Designing a nanobody against a bacterial mercury-binding protein

The target is a bacterial periplasmic mercury ion-binding protein.

Target sequence: MKATLRTVIFAGTLLTTTSAFAGEQTVTLEVSGMTCASCPYIVKQTLAAVDGVTDVEVSFAEKSAVVTYDDSKTEVAALTAATGDMGFPSTVKE

Starting nanobody, numbered sequentially along the chain: QVQLVESGGGLVQAGGSLRLSCAASGSISSMLFMGWYRQAPGKQRELVAAILSDGTPDYGDFVKGRFTISRGNAKNTVYLQMNSLSVEDTAVYYCAALFLSDSGRRALYWGQGTQVTVSS

Here is the predicted structure of the unmutated complex.
């Protein structure tokens, strides 16, 4: 009788929501200069225009942007350059 | 395909005014925002003013009520009225626009820039 190793994998349900396919990365940027009401929107749309970016979440309160991107198409330096070119200097947040 | 054409820059004495114009032409679907940026030699490019698709204007902190962004009566045209100019406003001013295509892709466009020079 082996009644045991039915490992419940319900904890695994979160894994699929974070499933980056090969090459997909997520980075958090600390974004400066968001001093206007429309600034978070402009930052979001600017990052979303970078080829390879698939998701952007901007927080005005935390002065941050969480960016999901395909690292075969772009890299973090292109993301920070894009925000910097639009007047919102950013750095990788640890 | 979109082109942005700026005009209205030039030389003006401190305390004076200028009005910049930017007209977008080409195959335009949805405007997400249009705006003005400036860059002085050796400095970072900075937001001067933006106007969103709903007409909401916003400004960089240094503007302090001196500049006004507005939309033209037709087409994708924006203006920047610049009053009470000082030497620190000397820069190349760029129009920028972000449009959304029918496929949901974003495209960012920049104008060639127009020089604004404020003499004391």
């Amino acid at each position: 009788m082996k009644a045991t190793l039915r490992t419940v994998i319900f904890a695994g349900t979160l894994l699929t929501t974070t499933s980056a396919f090969a090459g997909e990365q997520t980075v958090t940027l600390e974004v400066s200069g968001m001093t206007c009401a429309s600034c978070p929107y402009i930052v979001k749309q600017t990052l979303a225009a970078v080829d390879g970016v698939t998701d952007v979440e901007v927080s005005f309160a935390e002065k941050s942007a969480v960016v999901t991107y395909d690292d075969s198409k772009t890299e973090v330096a292109a993301l920070t350059a894009a925000t910097g070119d639009m007047g919102f200097p950013s750095t990788v947040k640890e | 395909q979109v082109q942005l054409v700026e005009s209205g820059g030039g030389l003006v004495q401190a305390g004076g005014s200028l009005r910049l114009s930017c007209a977008a032409s080409g195959s335009i679907s949805s405007m997400l925002f249009m705006g003005w940026y400036r860059q002085a030699p050796g400095k970072q490019r900075e937001l001067v003013a933006a106007i969103l698709s709903d007409g909401t204007p916003d400004y960089g902190d240094f503007v302090k009520g001196r500049f006004t962004i507005s939309r033209g009566n037709a087409k994708n045209t924006v203006y920047l009225q610049m009053n009470s100019l000082s030497v620190e406003d000397t820069a190349v001013y760029y129009c920028a626009a972000l449009f959304l295509s029918d496929s949901g892709r974003r495209a960012l466009y920049w104008g060639q820039g127009t020089q604004v020079t404020v003499s004391s």

All structures and binding effects here are computed predictions, not experimental measurements.

Q: The first candidate carries L98V, in the binder's CDR3 loop. What does a shorter side chain do here?

A: It is predicted to bind better. Valine keeps leucine's contact with target Q45. Nearby, binder F33 now meets that glutamine, while binder R106 stops resting against it but keeps its hydrogen bond. The benefit may come from this local repacking. L98V is carried forward, and each candidate is built on and compared with the best design so far.

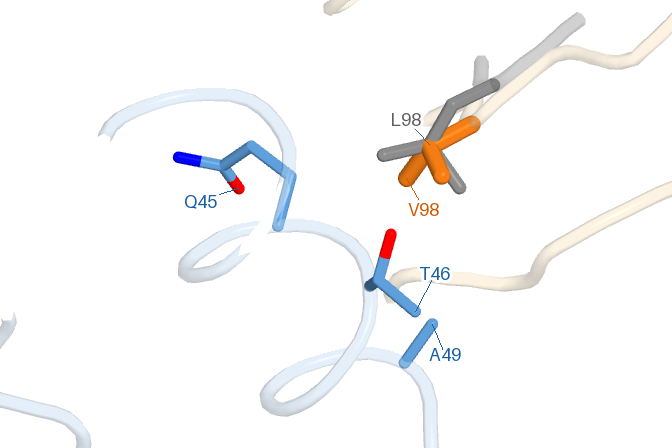
L98V beside target Q45, T46 and A49, with the old side chain gray, the new one orange and target residues blue. Throughout, dashed lines are the polar contacts of just the one model drawn; the description keeps to bonds found in a majority of the models.

Q: Staying in CDR3, what happens with R106Y?

A: The calculation strongly disfavors it. Arginine hydrogen-bonds to target Q45 and lies along target A48 and A49, whereas the tyrosine candidate cannot be placed reliably. A long, flexible side chain with a polar tip probably suits this helix better than a rigid ring.

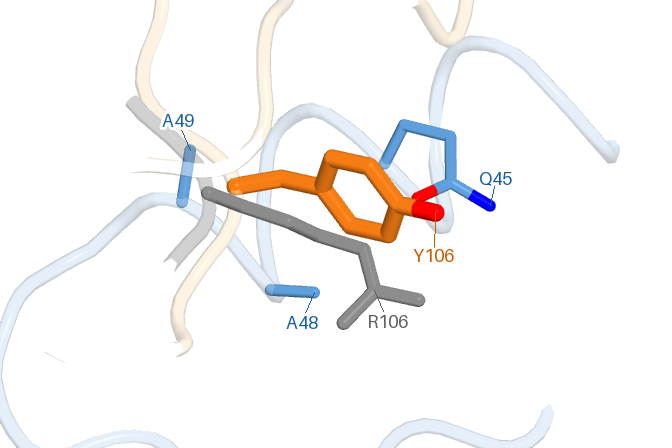
R106Y overlaid on the earlier pose, with target Q45, A48 and A49.

Q: D58R+V98E reverses a charge in CDR2 and adds one in CDR3. How does it fare?

A: It is a far poorer predicted binder, with no dependable model of the complex. Binder D58 normally sits against target C36 and S38, hydrogen-bonding to the S38 side chain and the backbone of A37 and S38. Arginine cannot accept such bonds, and glutamate puts a charge where valine meets target Q45. Either could be responsible.

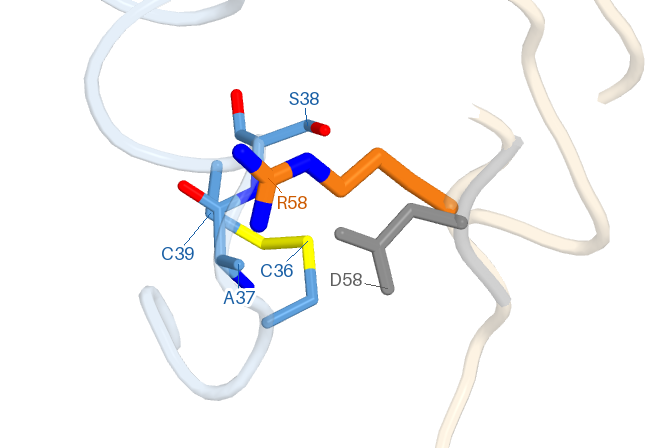
D58R overlaid on the earlier pose, with target C36, A37, S38 and C39.

Q: What about a large aromatic in CDR3, with L108W?

A: It is predicted to bind worse. Leucine rests on target M86, while tryptophan contacts target A49 and V50 instead. Binder A96 picks up M86 and binder W110 reaches target D85, but these gains apparently do not replace leucine's fit against the methionine.

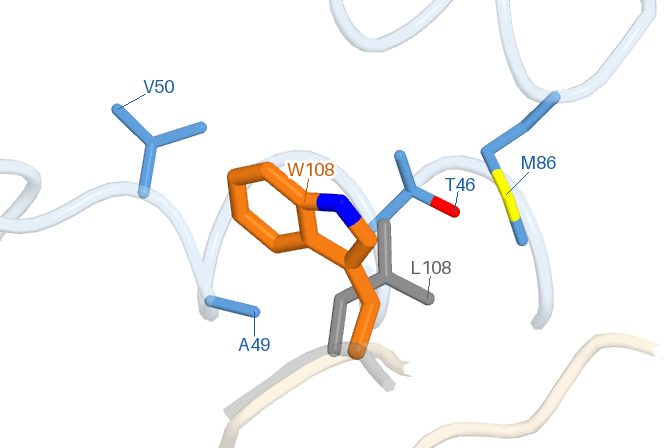
L108W with target T46, A49, V50 and M86.

Q: How does the complex respond to L52N+V98G?

A: The pair is predicted to destabilize it greatly, and no trustworthy pose emerges. Binder L52, in CDR2, covers target S38 and Y41, and binder V98 meets target Q45. Both replacements remove nonpolar surface, a plausible cause, though their effects cannot be separated.

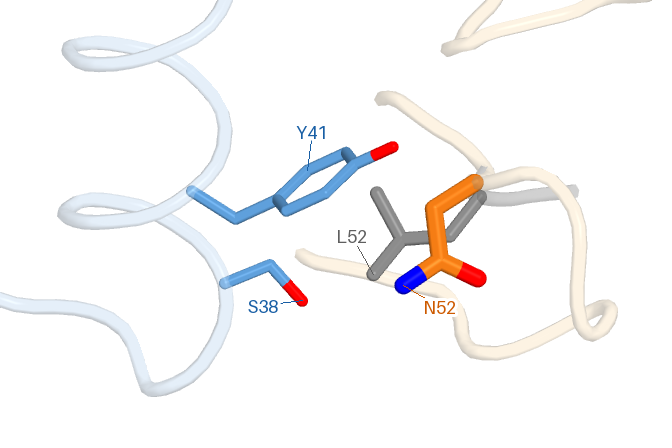
L52N superimposed on the earlier pose, beside target S38 and Y41.

Q: And if only position 52 changes, as L52D?

A: The calculation disfavors it. Aspartate still touches target Y41 but loses target S38, and a new hydrogen bond from the binder's L32 backbone to Y41 does not compensate. The tyrosine ring probably prefers a hydrophobic neighbor to a charge that must shed water.

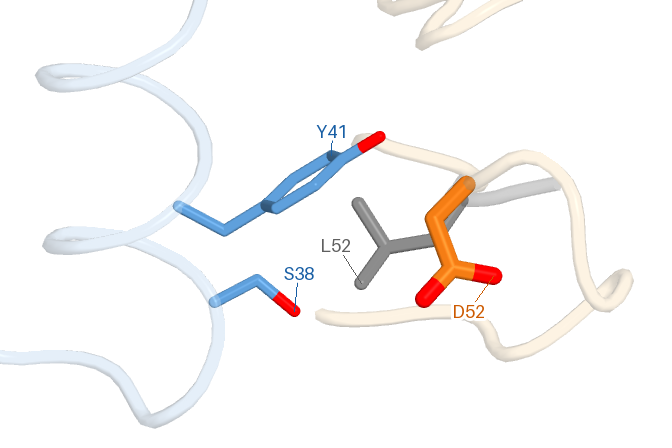
L52D with target S38 and Y41.

Q: What would you expect from F33Y+Y59H, in CDR1 and CDR2?

A: This is a poorer predicted binder. Y33 retains phenylalanine's contacts with target I42, Q45 and M86 and adds a hydrogen bond to target T46, while binder position 59 only grazes target C36 either way. Binder L32 gains a backbone bond to target Y41 and binder A96 meets M86, but binder Y37 loses its hydrogen bond to the M86 backbone. That loss may matter, though neither replacement is isolated.

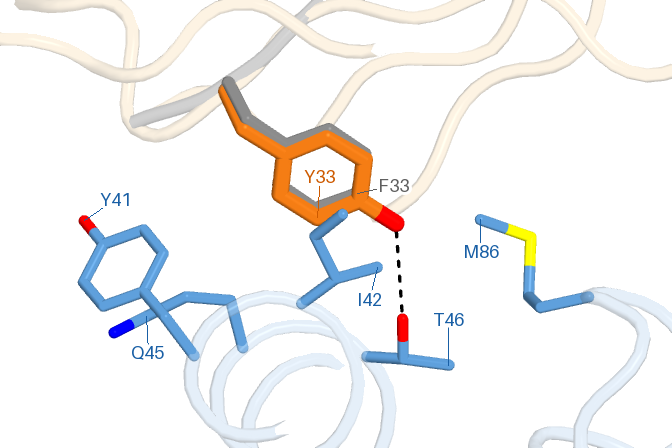
F33Y among target Y41, I42, Q45, T46 and M86.

Q: What does Y59L do on its own?

A: It is predicted to bind worse. Tyrosine's faint touch on target C36 disappears, leucine finds no lasting partner, and the binder's L32 backbone again bonds to target Y41. These small shifts do not really explain the result.

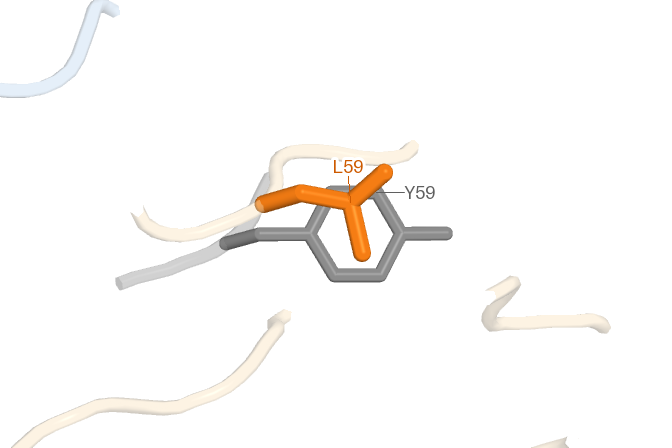
Y59L, with no target residue near enough to draw.

Q: Next comes D54S+V98I, in CDR2 and CDR3. Which way does it go?

A: The calculation favors it. Isoleucine keeps target Q45 and extends to target T46, and binder R106 settles back against Q45 as binder F33 leaves it. Position 54 has no stable target contact before or after. Fuller packing at 98 is a reasonable guess, but removing the charge at 54 could also help. Both replacements join the best design so far.

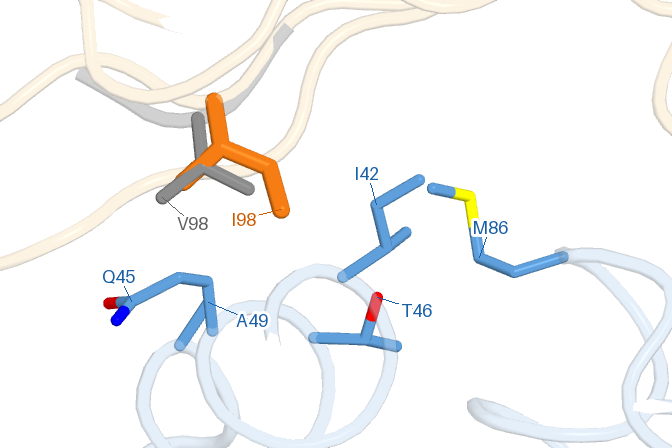
V98I with target I42, Q45, T46, A49 and M86.

Q: L32Q puts an amide into CDR1. What follows?

A: It is predicted to destabilize the complex. Glutamine preserves leucine's contact with target Q45 and adds a hydrogen bond to target Y41. A polar group gives up bonds to water on entering an interface, and the new bond may not repay that cost.

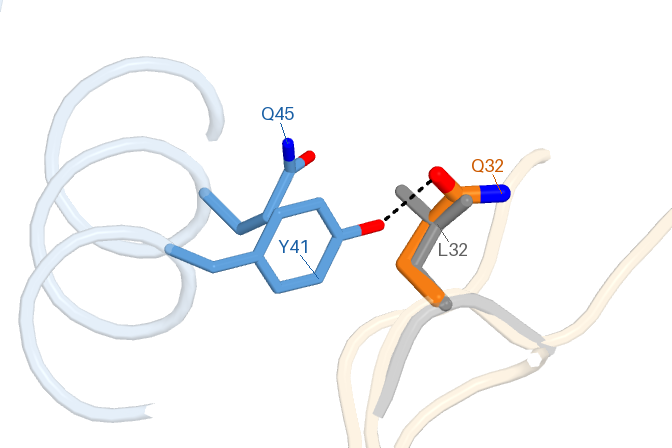
L32Q beside target Y41 and Q45.

Q: How does L32Y compare?

A: Predicted binding is about the same. Tyrosine leans on target Q45 as leucine does, although binder R106 loses its packing there. The ring seems an adequate substitute for leucine's nonpolar surface, but L32 stays.

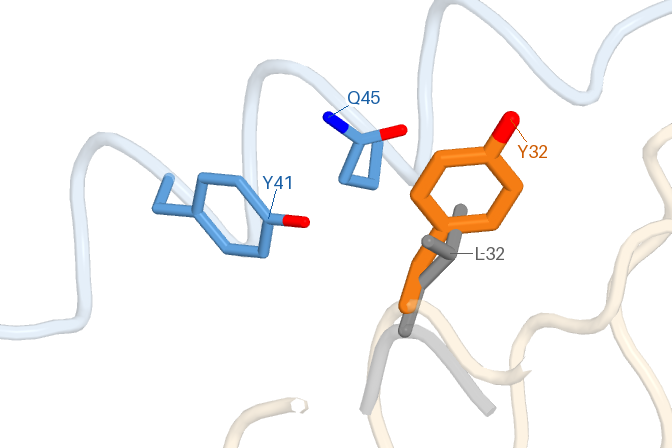
L32Y beside target Y41 and Q45.

Q: What is the effect of F33W+Y59L?

A: The candidate is predicted to bind far worse. Tryptophan touches target I42 and M86 just as phenylalanine does, and L59 gives up a glancing contact with target C36, so the contacts explain little. Y59L alone is disfavored in an earlier background, and the larger drop here hints that tryptophan's bulk adds a cost.

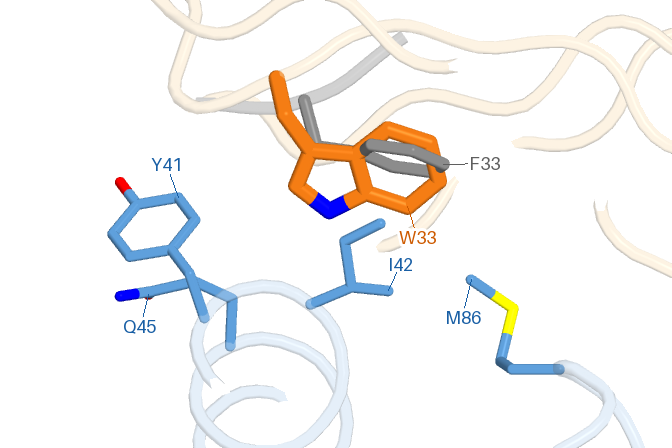
F33W among target Y41, I42, Q45 and M86.

Q: D58E+R106Q keeps both positions polar. How does it do?

A: It is disfavored by the calculation. Glutamate holds on to target C36 and S38 but loses the bond to the target's A37 backbone. Glutamine hydrogen-bonds to the side chain and backbone of target Q45 and still meets target A48 and A49, yet no longer lies against Q45. Binder L32 also leaves Q45, gaining a backbone bond to target Y41. Side-chain length may matter at either position.

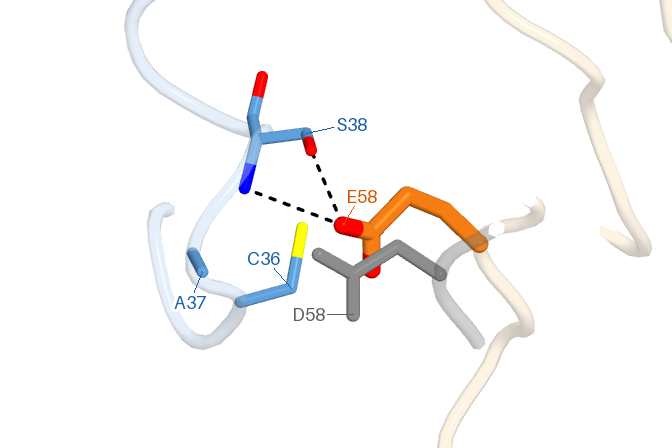
D58E with target C36, A37 and S38.

Q: And R106K+L108F, both in CDR3?

A: This is a much poorer predicted binder. Lysine keeps the hydrogen bond to target Q45, but its packing shrinks to target A49 alone. Phenylalanine abandons target M86 and only brushes target T46, and binder L32 loses Q45. Preserving charge and hydrophobicity is apparently not enough when the shapes change, though the blame cannot be divided.

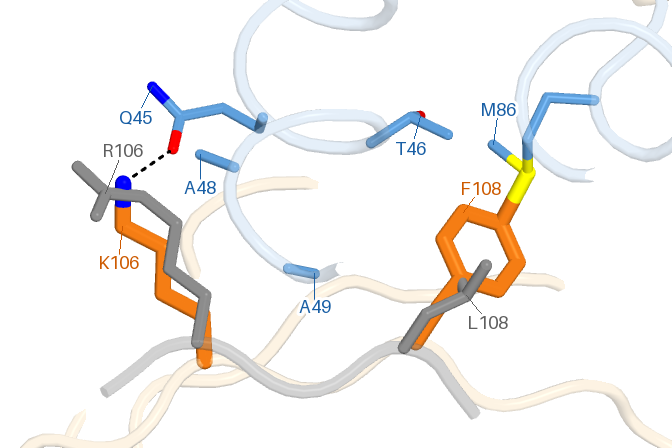
R106K+L108F with target Q45, T46, A48, A49 and M86.

Q: What happens between those two positions, with A107Y?

A: The replacement is predicted to stabilize the complex. Alanine only skims target A49, and tyrosine has no persistent target contact, so the contacts do not account for the gain. An effect on the shape of CDR3 is possible but speculative. A107Y enters the best design so far.

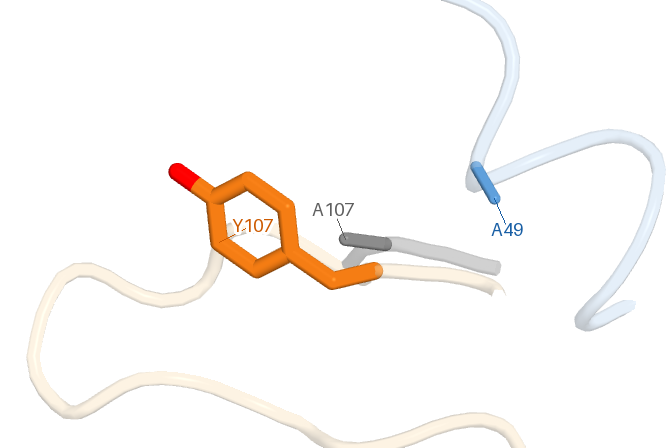
A107Y with target A49.

Q: What does I28V do in CDR1?

A: Predicted binding is essentially unchanged. Neither side chain steadily engages the target, although binder D58 loses its bond to the target's A37 backbone. That bond alone may therefore not be decisive. I28 is retained.

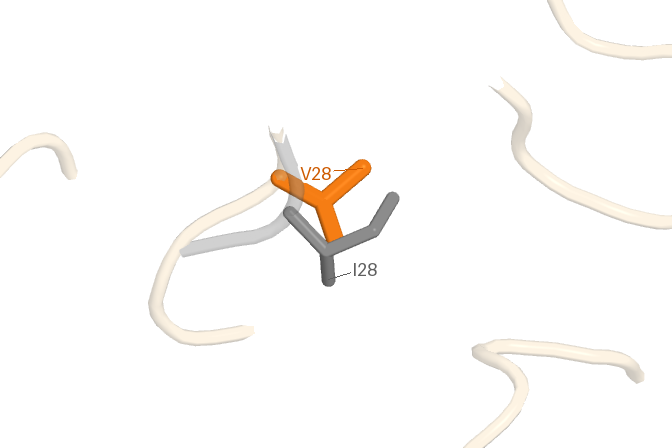
I28V, with no target residue close enough to show.

Q: Returning to CDR3, how about L108H?

A: It is strongly disfavored by the calculation. Histidine touches target M86 just as leucine does, so the difference presumably lies in the kind of contact. A polar, flat ring is likely a poor partner for methionine's greasy side chain.

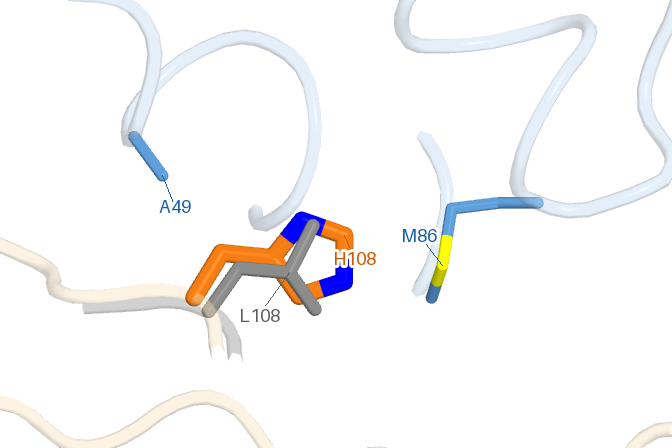
L108H beside target A49 and M86.

Q: What do you expect of L32N?

A: It is predicted to bind much worse, even though asparagine stays against target Q45 and hydrogen-bonds to both it and target Y41. With leucine and tyrosine comparable and both amides disfavored, this position appears to value nonpolar surface over added hydrogen bonds.

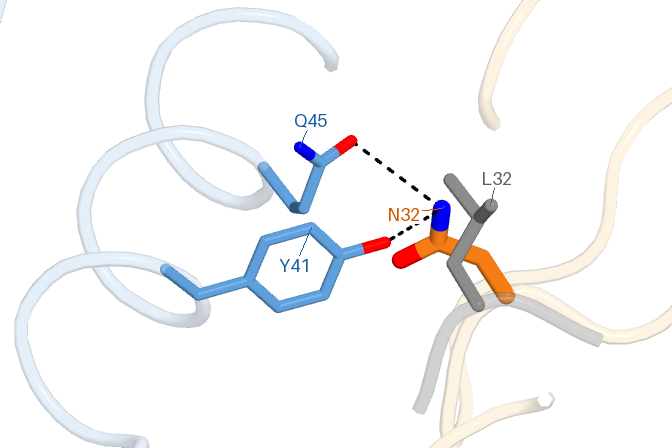
L32N with target Y41 and Q45.

Q: S30T adds a methyl group in CDR1. With what result?

A: The calculation shows no clear preference. Neither serine nor threonine keeps in contact with the target. Binder R45 gains a hydrogen bond to the backbone of target D85 without evident benefit, and S30 stays.

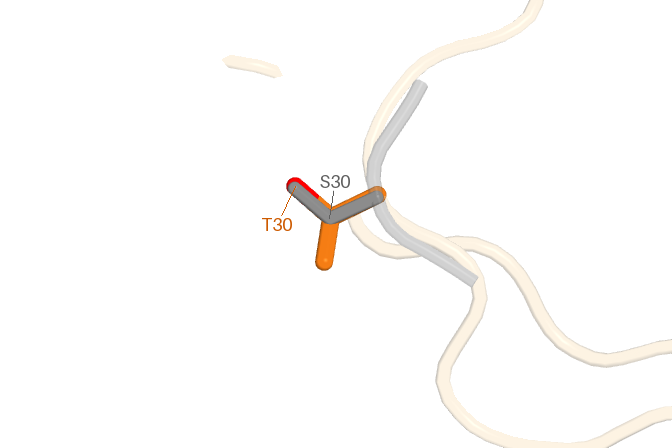
S30T, with no target residue near enough to draw.

The best design overall carries D54S+L98I+A107Y relative to the start. It is a far better predicted binder, and its interface is modelled with confidence.

Final sequence: QVQLVESGGGLVQAGGSLRLSCAASGSISSMLFMGWYRQAPGKQRELVAAILSSGTPDYGDFVKGRFTISRGNAKNTVYLQMNSLSVEDTAVYYCAAIFLSDSGRRYLYWGQGTQVTVSS

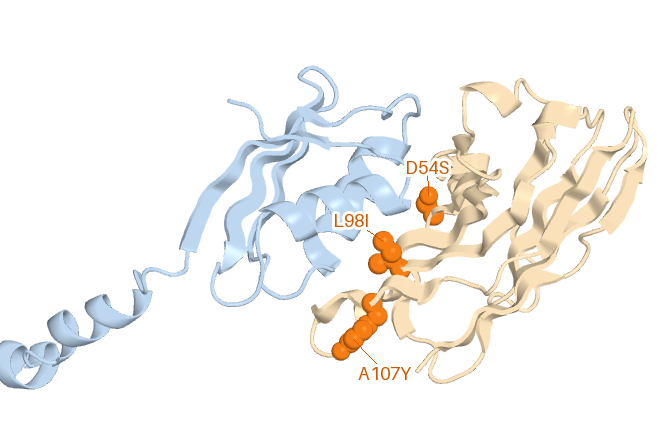
The final complex, with the target pale blue, the binder pale orange and side chains that differ from the start as orange spheres.

The predictions favor a binder that surrounds target M86 with hydrophobic side chains. Binder F33, which also meets target I42, joins L108 and the framework residues Y37 and W110 there, and Y37 hydrogen-bonds to the methionine's backbone. Around target Q45, they favor leucine or tyrosine at binder position 32, a branched aliphatic residue such as isoleucine at 98, and arginine at 106, which bonds to the glutamine while lying along target A48 and A49. Near target S38, binder L52 supplies nonpolar cover that extends to target Y41, and binder D58 supplies a short hydrogen-bond acceptor. Binder S54 and Y107 belong to the favored design without steady target contacts.

The predictions argue against rings at binder position 108, amides at 32, small polar residues at 52 and leucine at 59, and no candidate that replaces F33, D58 or R106 is favored. Above all, they discourage trading well-fitted nonpolar surface for an extra hydrogen bond.